# Nanobody changes at the surface of hydrogenase assembly protein HypC

The target is the hydrogenase assembly protein HypC, and the binder is a nanobody.

Target sequence, numbered sequentially: MCLGIPAKIIEVDRENGVAVVDVFGNKAEVDITLVEDVEPGDYVMVHAGAAIAKVDEEQWKESFEMWKQVLEAVNREYERLYGNQSEA

Starting nanobody sequence, also numbered sequentially rather than by an antibody scheme: QVQLQESGGGLVQAGGSLRLSCAASGSSFSDNIHGWYRQAPGKQRELLASIPSDVLTLYADSVKDRFTISRDNAKNTVYLQINSLKPEDTAVYYCNSVVILSPSDLEFYWGQGTQVTVSS

This is the structural model for those sequences.
Amino acid sequence: MCLGIPAKIIEVDRENGVAVVDVFGNKAEVDITLVEDVEPGDYVMVHAGAAIAKVDEEQWKESFEMWKQVLEAVNREYERLYGNQSEA
Amino acid sequence: QVQLQESGGGLVQAGGSLRLSCAASGSSFSDNIHGWYRQAPGKQRELLASIPSDVLTLYADSVKDRFTISRDNAKNTVYLQINSLKPEDTAVYYCNSVVILSPSDLEFYWGQGTQVTVSS
Repeated sequence: MCLGIPAKIIEVDRENGVAVVDVFGNKAEVDITLVEDVEPGDYVMVHAGAAIAKVDEEQWKESFEMWKQVLEAVNREYERLYGNQSEA
Repeated sequence: QVQLQESGGGLVQAGGSLRLSCAASGSSFSDNIHGWYRQAPGKQRELLASIPSDVLTLYADSVKDRFTISRDNAKNTVYLQINSLKPEDTAVYYCNSVVILSPSDLEFYWGQGTQVTVSS
């Protein structure tokens, strides 16, 4: 259905209903009002600026690998069309 | 099917700023990967920034200190804030969307571009 992107909770601000997450090495703030009892180190799926599900580490890794492949494929298609290829 | 319309280009003096907009059609905007590219005369099109989700942005090293990509899912619009502009930034700026049908089936869509001209 919708594509959530895998993230890891870094810190939680329960007063404001938000958390800082790590997504592929980038920090971002997400709404956590749709999930319960998240804590730093928890794995979540993020869609439209909100954590929409808690997931276990295995589920998170599967999603992470899928997204990594998608992002690499996008990058390869651009490099193939426009010549921004690495020197080998 | 996605249709993309860029706007916000124009003539600006060096040191100035512009905010480019890309209005997208389609019901899956928040699921799509969006990006901004440019092509200067006589050069190949180059990737500037990508926003694969609301919480992940990626930048080319050449622009990461001056350009900011963002998106507004309610308006189906992607933005590129371009600051501290130099004559070398003169180009046609294109937005792009990638529809993910499956991990191995991606569809690429491009806008018509908007001209940015930076005078010294």

Every structure and every outcome described here was computed; none was measured at the bench.

## The CDR2 tip at the target's strands and loop

Round 1 combined S53N and D54K, two neighbouring changes in CDR2 of the binder. The pair was expected to be a far weaker binder than the running best, which remained the starting design. There, Ser53 had packed against HypC's strand residue Ile5, while Asp54 had made hydrogen bonds to the backbone of the loop residues Ala48 and Gly49 and packed on Ala48. With both changes in place, the model no longer settled on a dependable placement of the nanobody, so no new contacts can be described. One plausible factor is that lysine reversed the charge at position 54, but the pair was not separated.

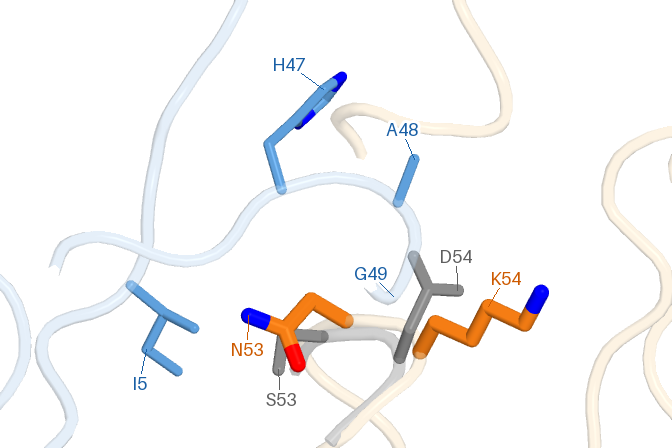
Close-up of S53N and D54K near target residues Ile5, His47, Ala48 and Gly49, with the old side chains in gray, the new ones in orange and the target's residues in blue. The close-ups each come from a single predicted structure, whose polar contacts are dashed; the description keeps to bonds found in a majority of the models.

Round 2 joined L56T in CDR2 to V98I in CDR3. It underperformed the running best in silico by a wide margin, and the starting design was kept. Leu56 had packed against HypC's Ile5, Val23, Phe24 and Asn26, a largely greasy patch, and Val98 had packed on the helix residue Val74. The predicted complex lost its definition once the changes were made. Threonine is shorter and more polar than leucine, which may have suited that patch poorly; V98I is a much milder swap, though this round alone cannot clear it.

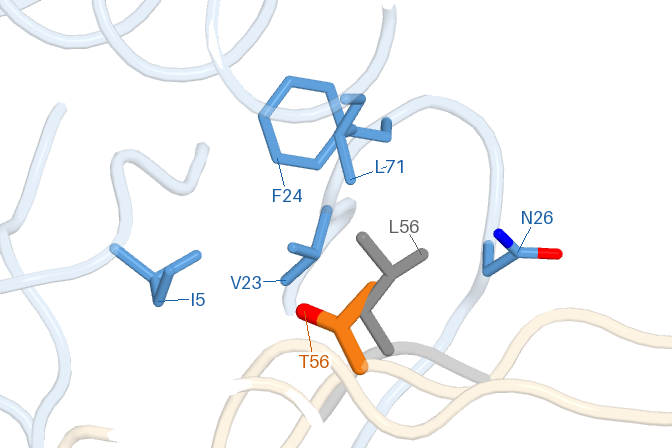
Close-up of L56T near target residues Ile5, Val23, Phe24, Asn26 and Leu71.

Round 3 made S53E and V55M together, both in CDR2. The result was expected to be a much weaker binder, so the starting design stayed the running best. Val55 had sat against HypC's Val23, Ala28 and Val46, all on strands, with Ser53 close by on Ile5. No trustworthy arrangement of the two proteins emerged afterwards. Both new side chains are longer than the ones they replaced, and crowding is a reasonable suspicion, though not one the model could show.

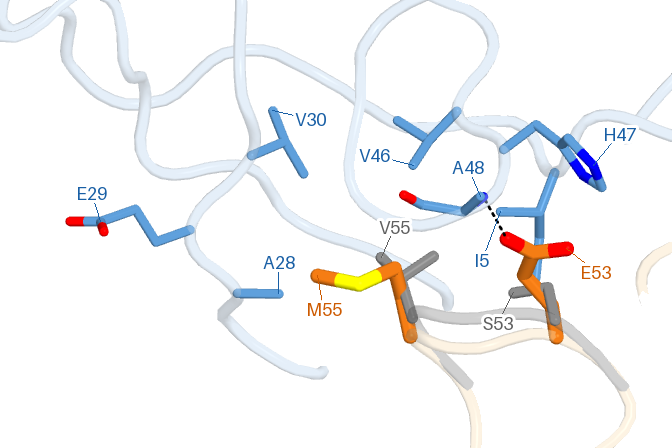
Close-up of S53E and V55M near target residues Ile5, Ala28, Glu29, Val30, Val46, His47 and Ala48.

## CDR1 beside His47, and CDR3 along the helices

Round 4 paired S30L in CDR1 with T57I in CDR2. In silico it performed about level with the running best, and neither change was carried forward. Ser30 had only grazed HypC's His47, whereas Leu30 packed against it, and the binder's Asp31 gained a hydrogen bond to the same histidine. Position 57 stayed at the margin, near the target's Asn26, with either residue. Elsewhere, the binder's Leu47 stopped packing on Tyr78 and Asp54 lost its hydrogen bond to the backbone of Ala48. These gains and losses may have offset one another.

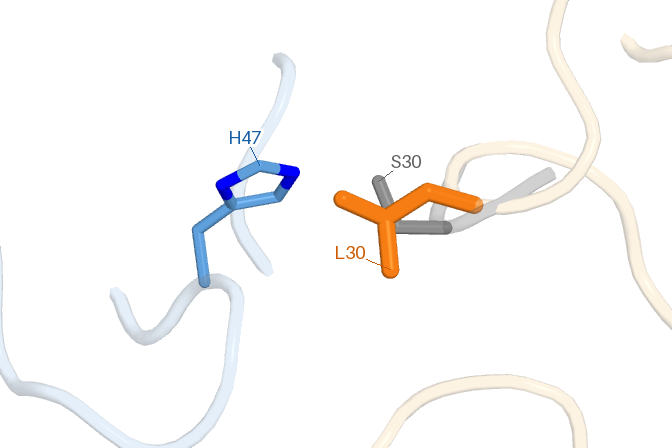
Close-up of S30L near target residue His47.

Round 5 brought together T57N in CDR2 and I100Y in CDR3. The pair was predicted to bind far more weakly than the running best, still the starting design. Thr57 had touched little beyond the edge of Asn26, but Ile100 had packed on HypC's Leu3, Trp67 and Val70, where a loop meets a helix. The modelled interface became too uncertain to read. Tyrosine is larger than isoleucine and carries a polar hydroxyl, so it may have fitted this greasy site badly.

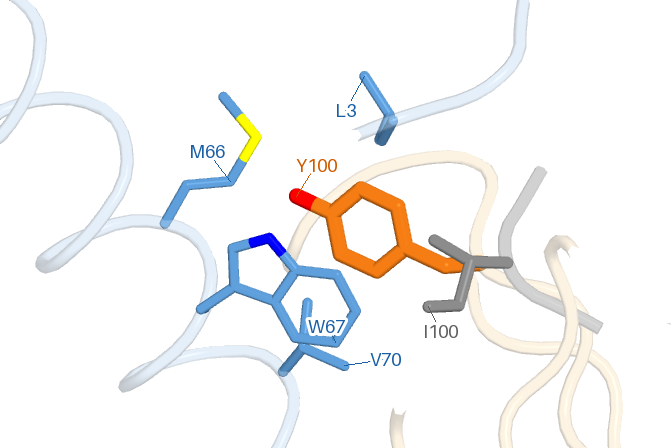
Close-up of I100Y near target residues Leu3, Met66, Trp67 and Val70.

Round 6 put S30L together with F108Y, the latter in CDR3. It outperformed the running best in silico, and both changes were carried forward. Phe108 had packed on HypC's helix residues Val74 and Glu77; Tyr108 kept that packing and added a hydrogen bond to the backbone of Ala73. Leu30, this time, held no steady contact with the target. The binder also gave up Asp54's hydrogen bond to the backbone of Ala48 and Leu106's packing on Ala73. The new bond at position 108 is the likeliest source of the gain, although the two changes were not tested apart.

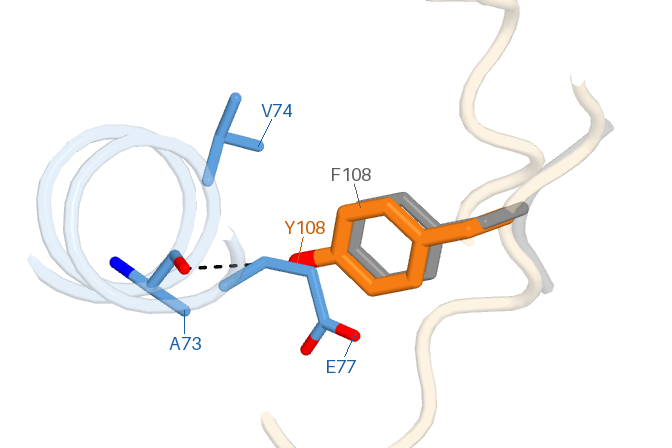
Close-up of F108Y near target residues Ala73, Val74 and Glu77.

## CDR2 on the strands, with CDR3 on the helix

Round 7 introduced V55Y and L56Y side by side in CDR2. The double change was expected to be a far weaker binder than the round 6 design, which remained the running best. Val55 had packed on HypC's Val23, Ala28 and Val46, and Leu56 on Val23, Phe24 and Asn26. With two tyrosines there, the prediction offered no reliable docking. Two bulky aromatic rings in place of compact side chains may simply have been too much for the space.

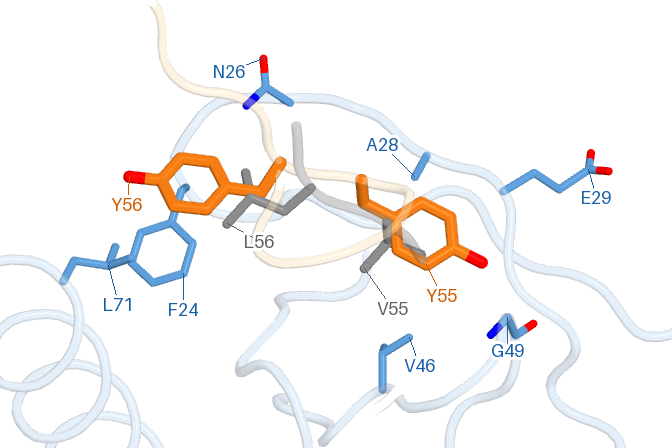
Close-up of V55Y and L56Y near target residues Phe24, Asn26, Ala28, Glu29, Val46, Gly49 and Leu71.

Round 8 coupled V55N in CDR2 with Y108R in CDR3. It fell far behind the running best in silico, and neither change was kept. Asn55 held on to Ala28 but lost its packing on HypC's Val23 and Val46. Arg108 retained the hydrogen bond to the backbone of Ala73, yet no longer packed on Val74 or Glu77, and the binder's Leu106 came away from Val70. The likely common thread is lost hydrophobic packing, since both new side chains are strongly polar.

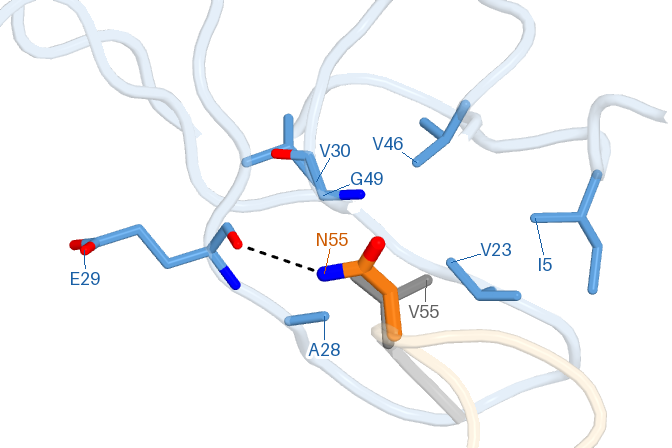
Close-up of V55N near target residues Ile5, Val23, Ala28, Glu29, Val30, Val46 and Gly49.

Round 9 combined D54I and L58Y, both in CDR2. The outcome was a much weaker predicted binder, and the running best stood. Ile54 still packed on HypC's Ala48, as Asp54 had. Position 58 moved from the fringe of Asn26 to the fringe of Leu71. The binder's Asp31 even gained a hydrogen bond to the backbone of Leu3, and Ile100 gained packing on that residue. The contacts therefore do not explain the drop.

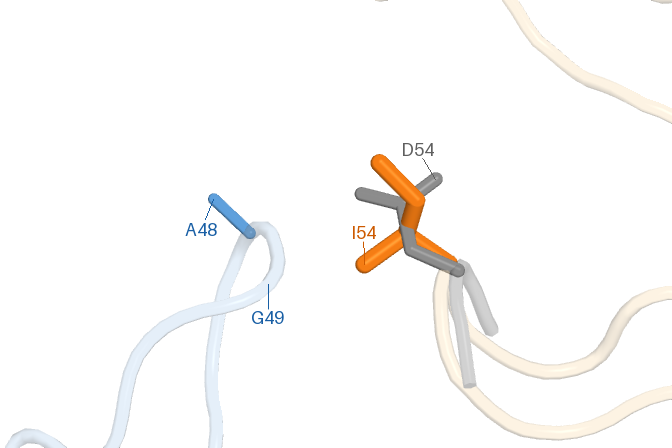
Close-up of D54I near target residues Ala48 and Gly49.

Round 10 set P52D alongside L56F in CDR2. Together they were expected to bind far more weakly, leaving the round 6 design as the running best. Pro52 had packed on HypC's helix residue Leu71, and Leu56 on Val23, Phe24 and Asn26. The model could not place the changed binder with any assurance. Aspartate brings a negative charge to a spot that had faced a greasy leucine, which may have counted against it; the share due to L56F is unknown.

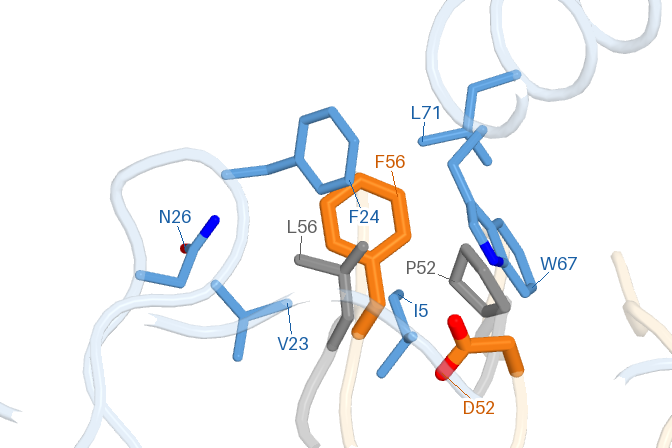
Close-up of P52D and L56F, with the variant laid onto the earlier design's pose, near target residues Ile5, Val23, Phe24, Asn26, Trp67 and Leu71.

## CDR3 on the helical face, and the loops around it

Round 11 made V98I and Y108W together in CDR3. The pair outperformed the running best in silico and was carried forward. Ile98 packed on HypC's Val74 just as Val98 had. Trp108 lost the hydrogen bond to the backbone of Ala73, but packed on Tyr78 as well as Val74 and Glu77. Around them, Asp31 gained packing on Cys2, Leu47 gained a backbone hydrogen bond to Tyr78, and Leu106 exchanged Val70 for Ala73, while Ile33 lost Trp67. Tryptophan's larger aromatic surface plausibly made up for the missing bond.

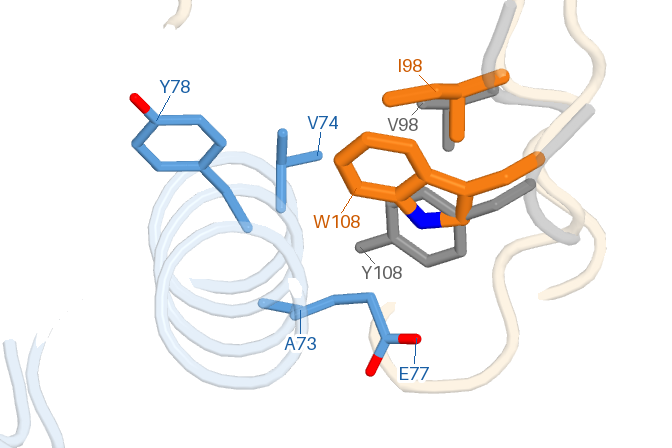
Close-up of V98I and Y108W near target residues Ala73, Val74, Glu77 and Tyr78.

Round 12 joined D31N in CDR1 to T57V in CDR2. The modelled binding was essentially unchanged, so the round 11 design stayed in place. Asn31 kept the hydrogen bond to the backbone of HypC's Leu3 and added one to that of Met1, but lost Asp31's packing on Cys2. Val57, like Thr57, only skirted Asn26. Asparagine can still form hydrogen bonds without the charge, which may be why little was lost.

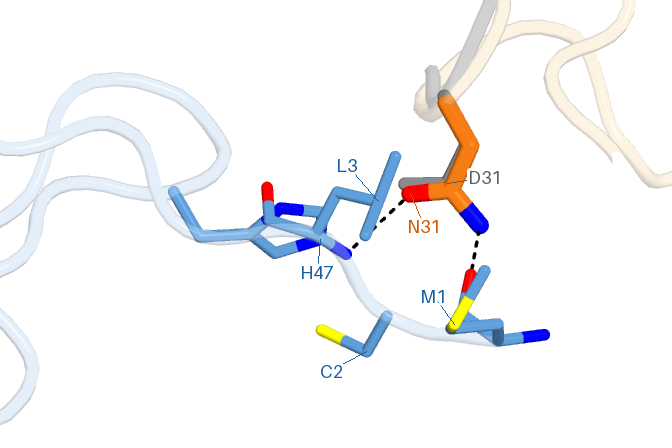
Close-up of D31N near target residues Met1, Cys2, Leu3 and His47.

Round 13 paired S53D in CDR2 with I100Y in CDR3. It was expected to be a far weaker binder, and the running best did not change. Asp53 kept its packing on HypC's Ile5 and gained a hydrogen bond to the backbone of Ala48. Tyr100 held only Val70, losing Leu3 and Trp67. Asp31's packing on Cys2, Asp54's hydrogen bond to the backbone of Gly49 and Pro103's packing on Met66 also vanished. The lost packing around CDR3 probably outweighed the bond gained in CDR2.

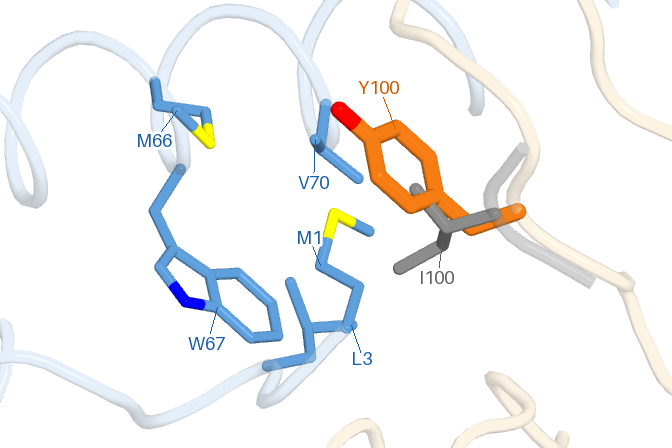
Close-up of I100Y near target residues Met1, Leu3, Met66, Trp67 and Val70.

Round 14 brought in D54H in CDR2 and P103N in CDR3. In silico it underperformed the round 11 design heavily, and that design was retained. His54 packed on HypC's Ala48 and Gly49 but lost Asp54's hydrogen bonds to their backbone. Asn103 traded Pro103's packing on Met66 for packing and a hydrogen bond with Gln69. The loss of aspartate's bonds is a possible cause, though P103N may have contributed.

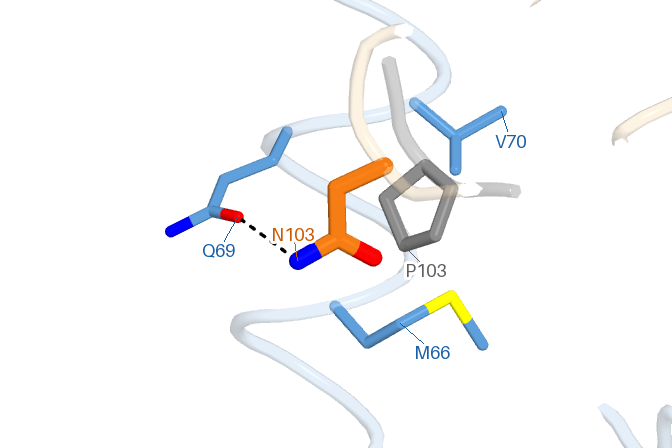
Close-up of P103N near target residues Met66, Gln69 and Val70.

## The CDR2 flank and the core of CDR3

Round 15 combined P52T and T57F, at either side of the CDR2 tip. The result was expected to be a stronger binder than the running best, and both changes were carried forward. Thr52 packed on HypC's Trp67 where Pro52 had packed on Leu71, and Phe57 made no lasting contact. The larger shift was at the unchanged Ser53. It left Ile5 and gained hydrogen bonds to the backbone of Val46 and Ala48, plus a backbone-to-backbone bond with Gly49. Asp54 lost its bond to the backbone of Gly49. Ser53's new bonds may account for the gain, but which change prompted them is unresolved.

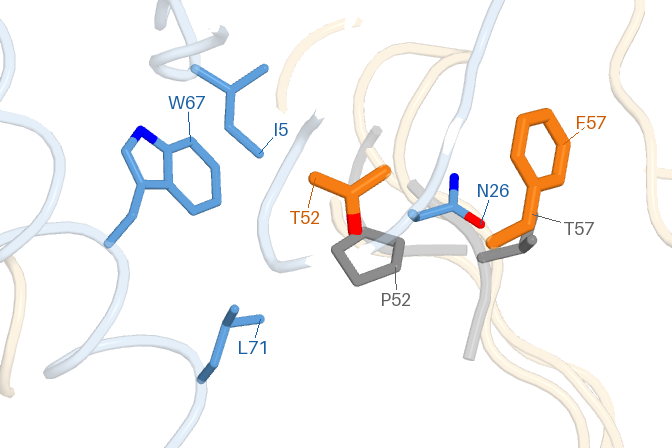
Close-up of P52T and T57F near target residues Ile5, Asn26, Trp67 and Leu71.

Round 16 paired L30S, which restored the original CDR1 residue, with D54S in CDR2. It was predicted to be a far weaker binder, and the round 15 design remained the running best. Leu30 had packed on HypC's His47; Ser30 merely brushed His47 and Ala48. Ser54 kept the packing on Ala48, and Ser53 packed on Ile5 again. So large a fall is not explained by these modest shifts.

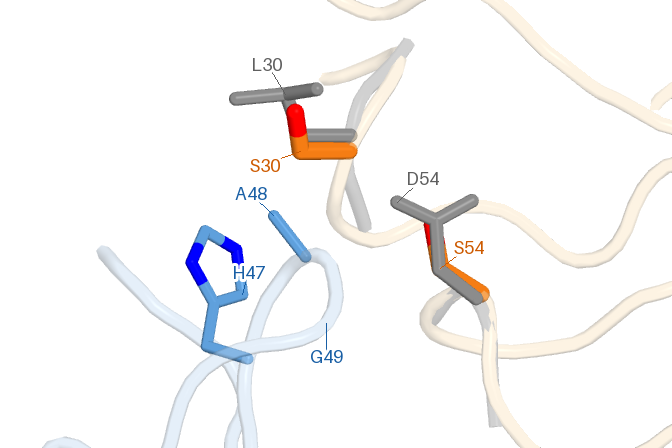
Close-up of L30S and D54S near target residues His47, Ala48 and Gly49.

Round 17 placed I100W and L106I together in CDR3. The pair was expected to bind much more weakly, and neither change was kept. Ile100 had packed on HypC's Leu3, Trp67 and Val70, and Leu106 on Ala73 and Val74. What followed was a prediction too vague to yield contacts. Tryptophan's bulk may have been excessive at position 100, but L106I was not tested separately.

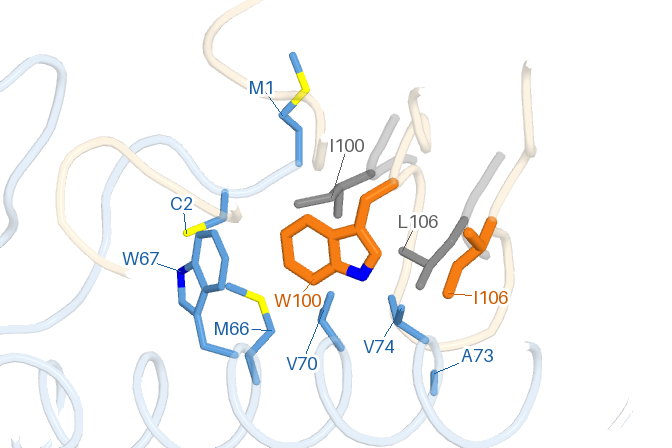
Close-up of I100W and L106I near target residues Met1, Cys2, Met66, Trp67, Val70, Ala73 and Val74.

Round 18 united L56I and F57Y in CDR2. It underperformed the running best in silico by a large margin, so the round 15 design stood. Leu56 had packed on HypC's Asn26 and Leu71, whereas Ile56 turned to Ile5, Val23 and Phe24. Position 57 had no steady contact before or after. Ser53 lost its hydrogen bonds to Val46, Ala48 and Gly49, which may explain much of the decline.

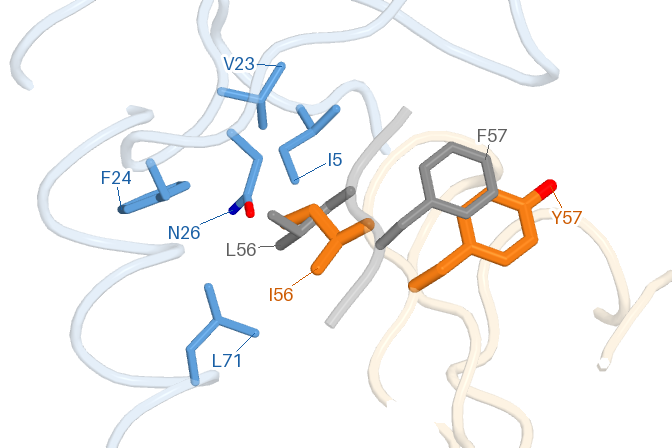
Close-up of L56I and F57Y near target residues Ile5, Val23, Phe24, Asn26 and Leu71.

## The overall best design

The best design overall was that of round 15, carrying S30L, P52T, T57F, V98I and F108W. It was expected to be a far stronger binder than the starting design, and its modelled interface was well defined.

Final nanobody sequence: QVQLQESGGGLVQAGGSLRLSCAASGSSFLDNIHGWYRQAPGKQRELLASITSDVLFLYADSVKDRFTISRDNAKNTVYLQINSLKPEDTAVYYCNSIVILSPSDLEWYWGQGTQVTVSS

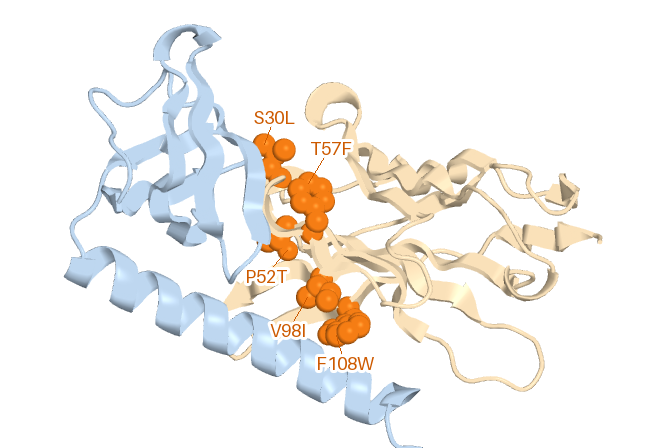
The whole final complex, with the target in pale blue, the binder in pale orange and the side chains that differ from the start as orange spheres.

## What HypC wants from a binder

The predictions favored a broad aromatic side chain at position 108, lying along HypC's Val74, Glu77 and Tyr78. Tyrosine and then tryptophan each came with a gain, while arginine came with a large loss, always alongside another change. Position 98 accepted isoleucine in place of valine against Val74.

At position 100, the predictions favored keeping isoleucine on Leu3, Trp67 and Val70; tyrosine and tryptophan appeared only in much weaker designs. In CDR2, compact, greasy Val55 and Leu56 suited the strands, and every replacement tried there accompanied a steep decline. Small Ser53 and acidic Asp54 were likewise best left alone beside Val46, Ala48 and Gly49. All these replacements came in pairs, so individual blame is unproven.

Other positions looked more forgiving. Asp31 tolerated asparagine, and position 57, which had little contact, accepted several residues. Threonine at position 52 came with a gain and aspartate with a loss. Leucine at position 30 could pack on His47, but its own benefit was never isolated. The framework residues Tyr37, Arg45, Leu47 and Trp110, which met Tyr78 and Tyr82, were never varied, so their importance remains untested.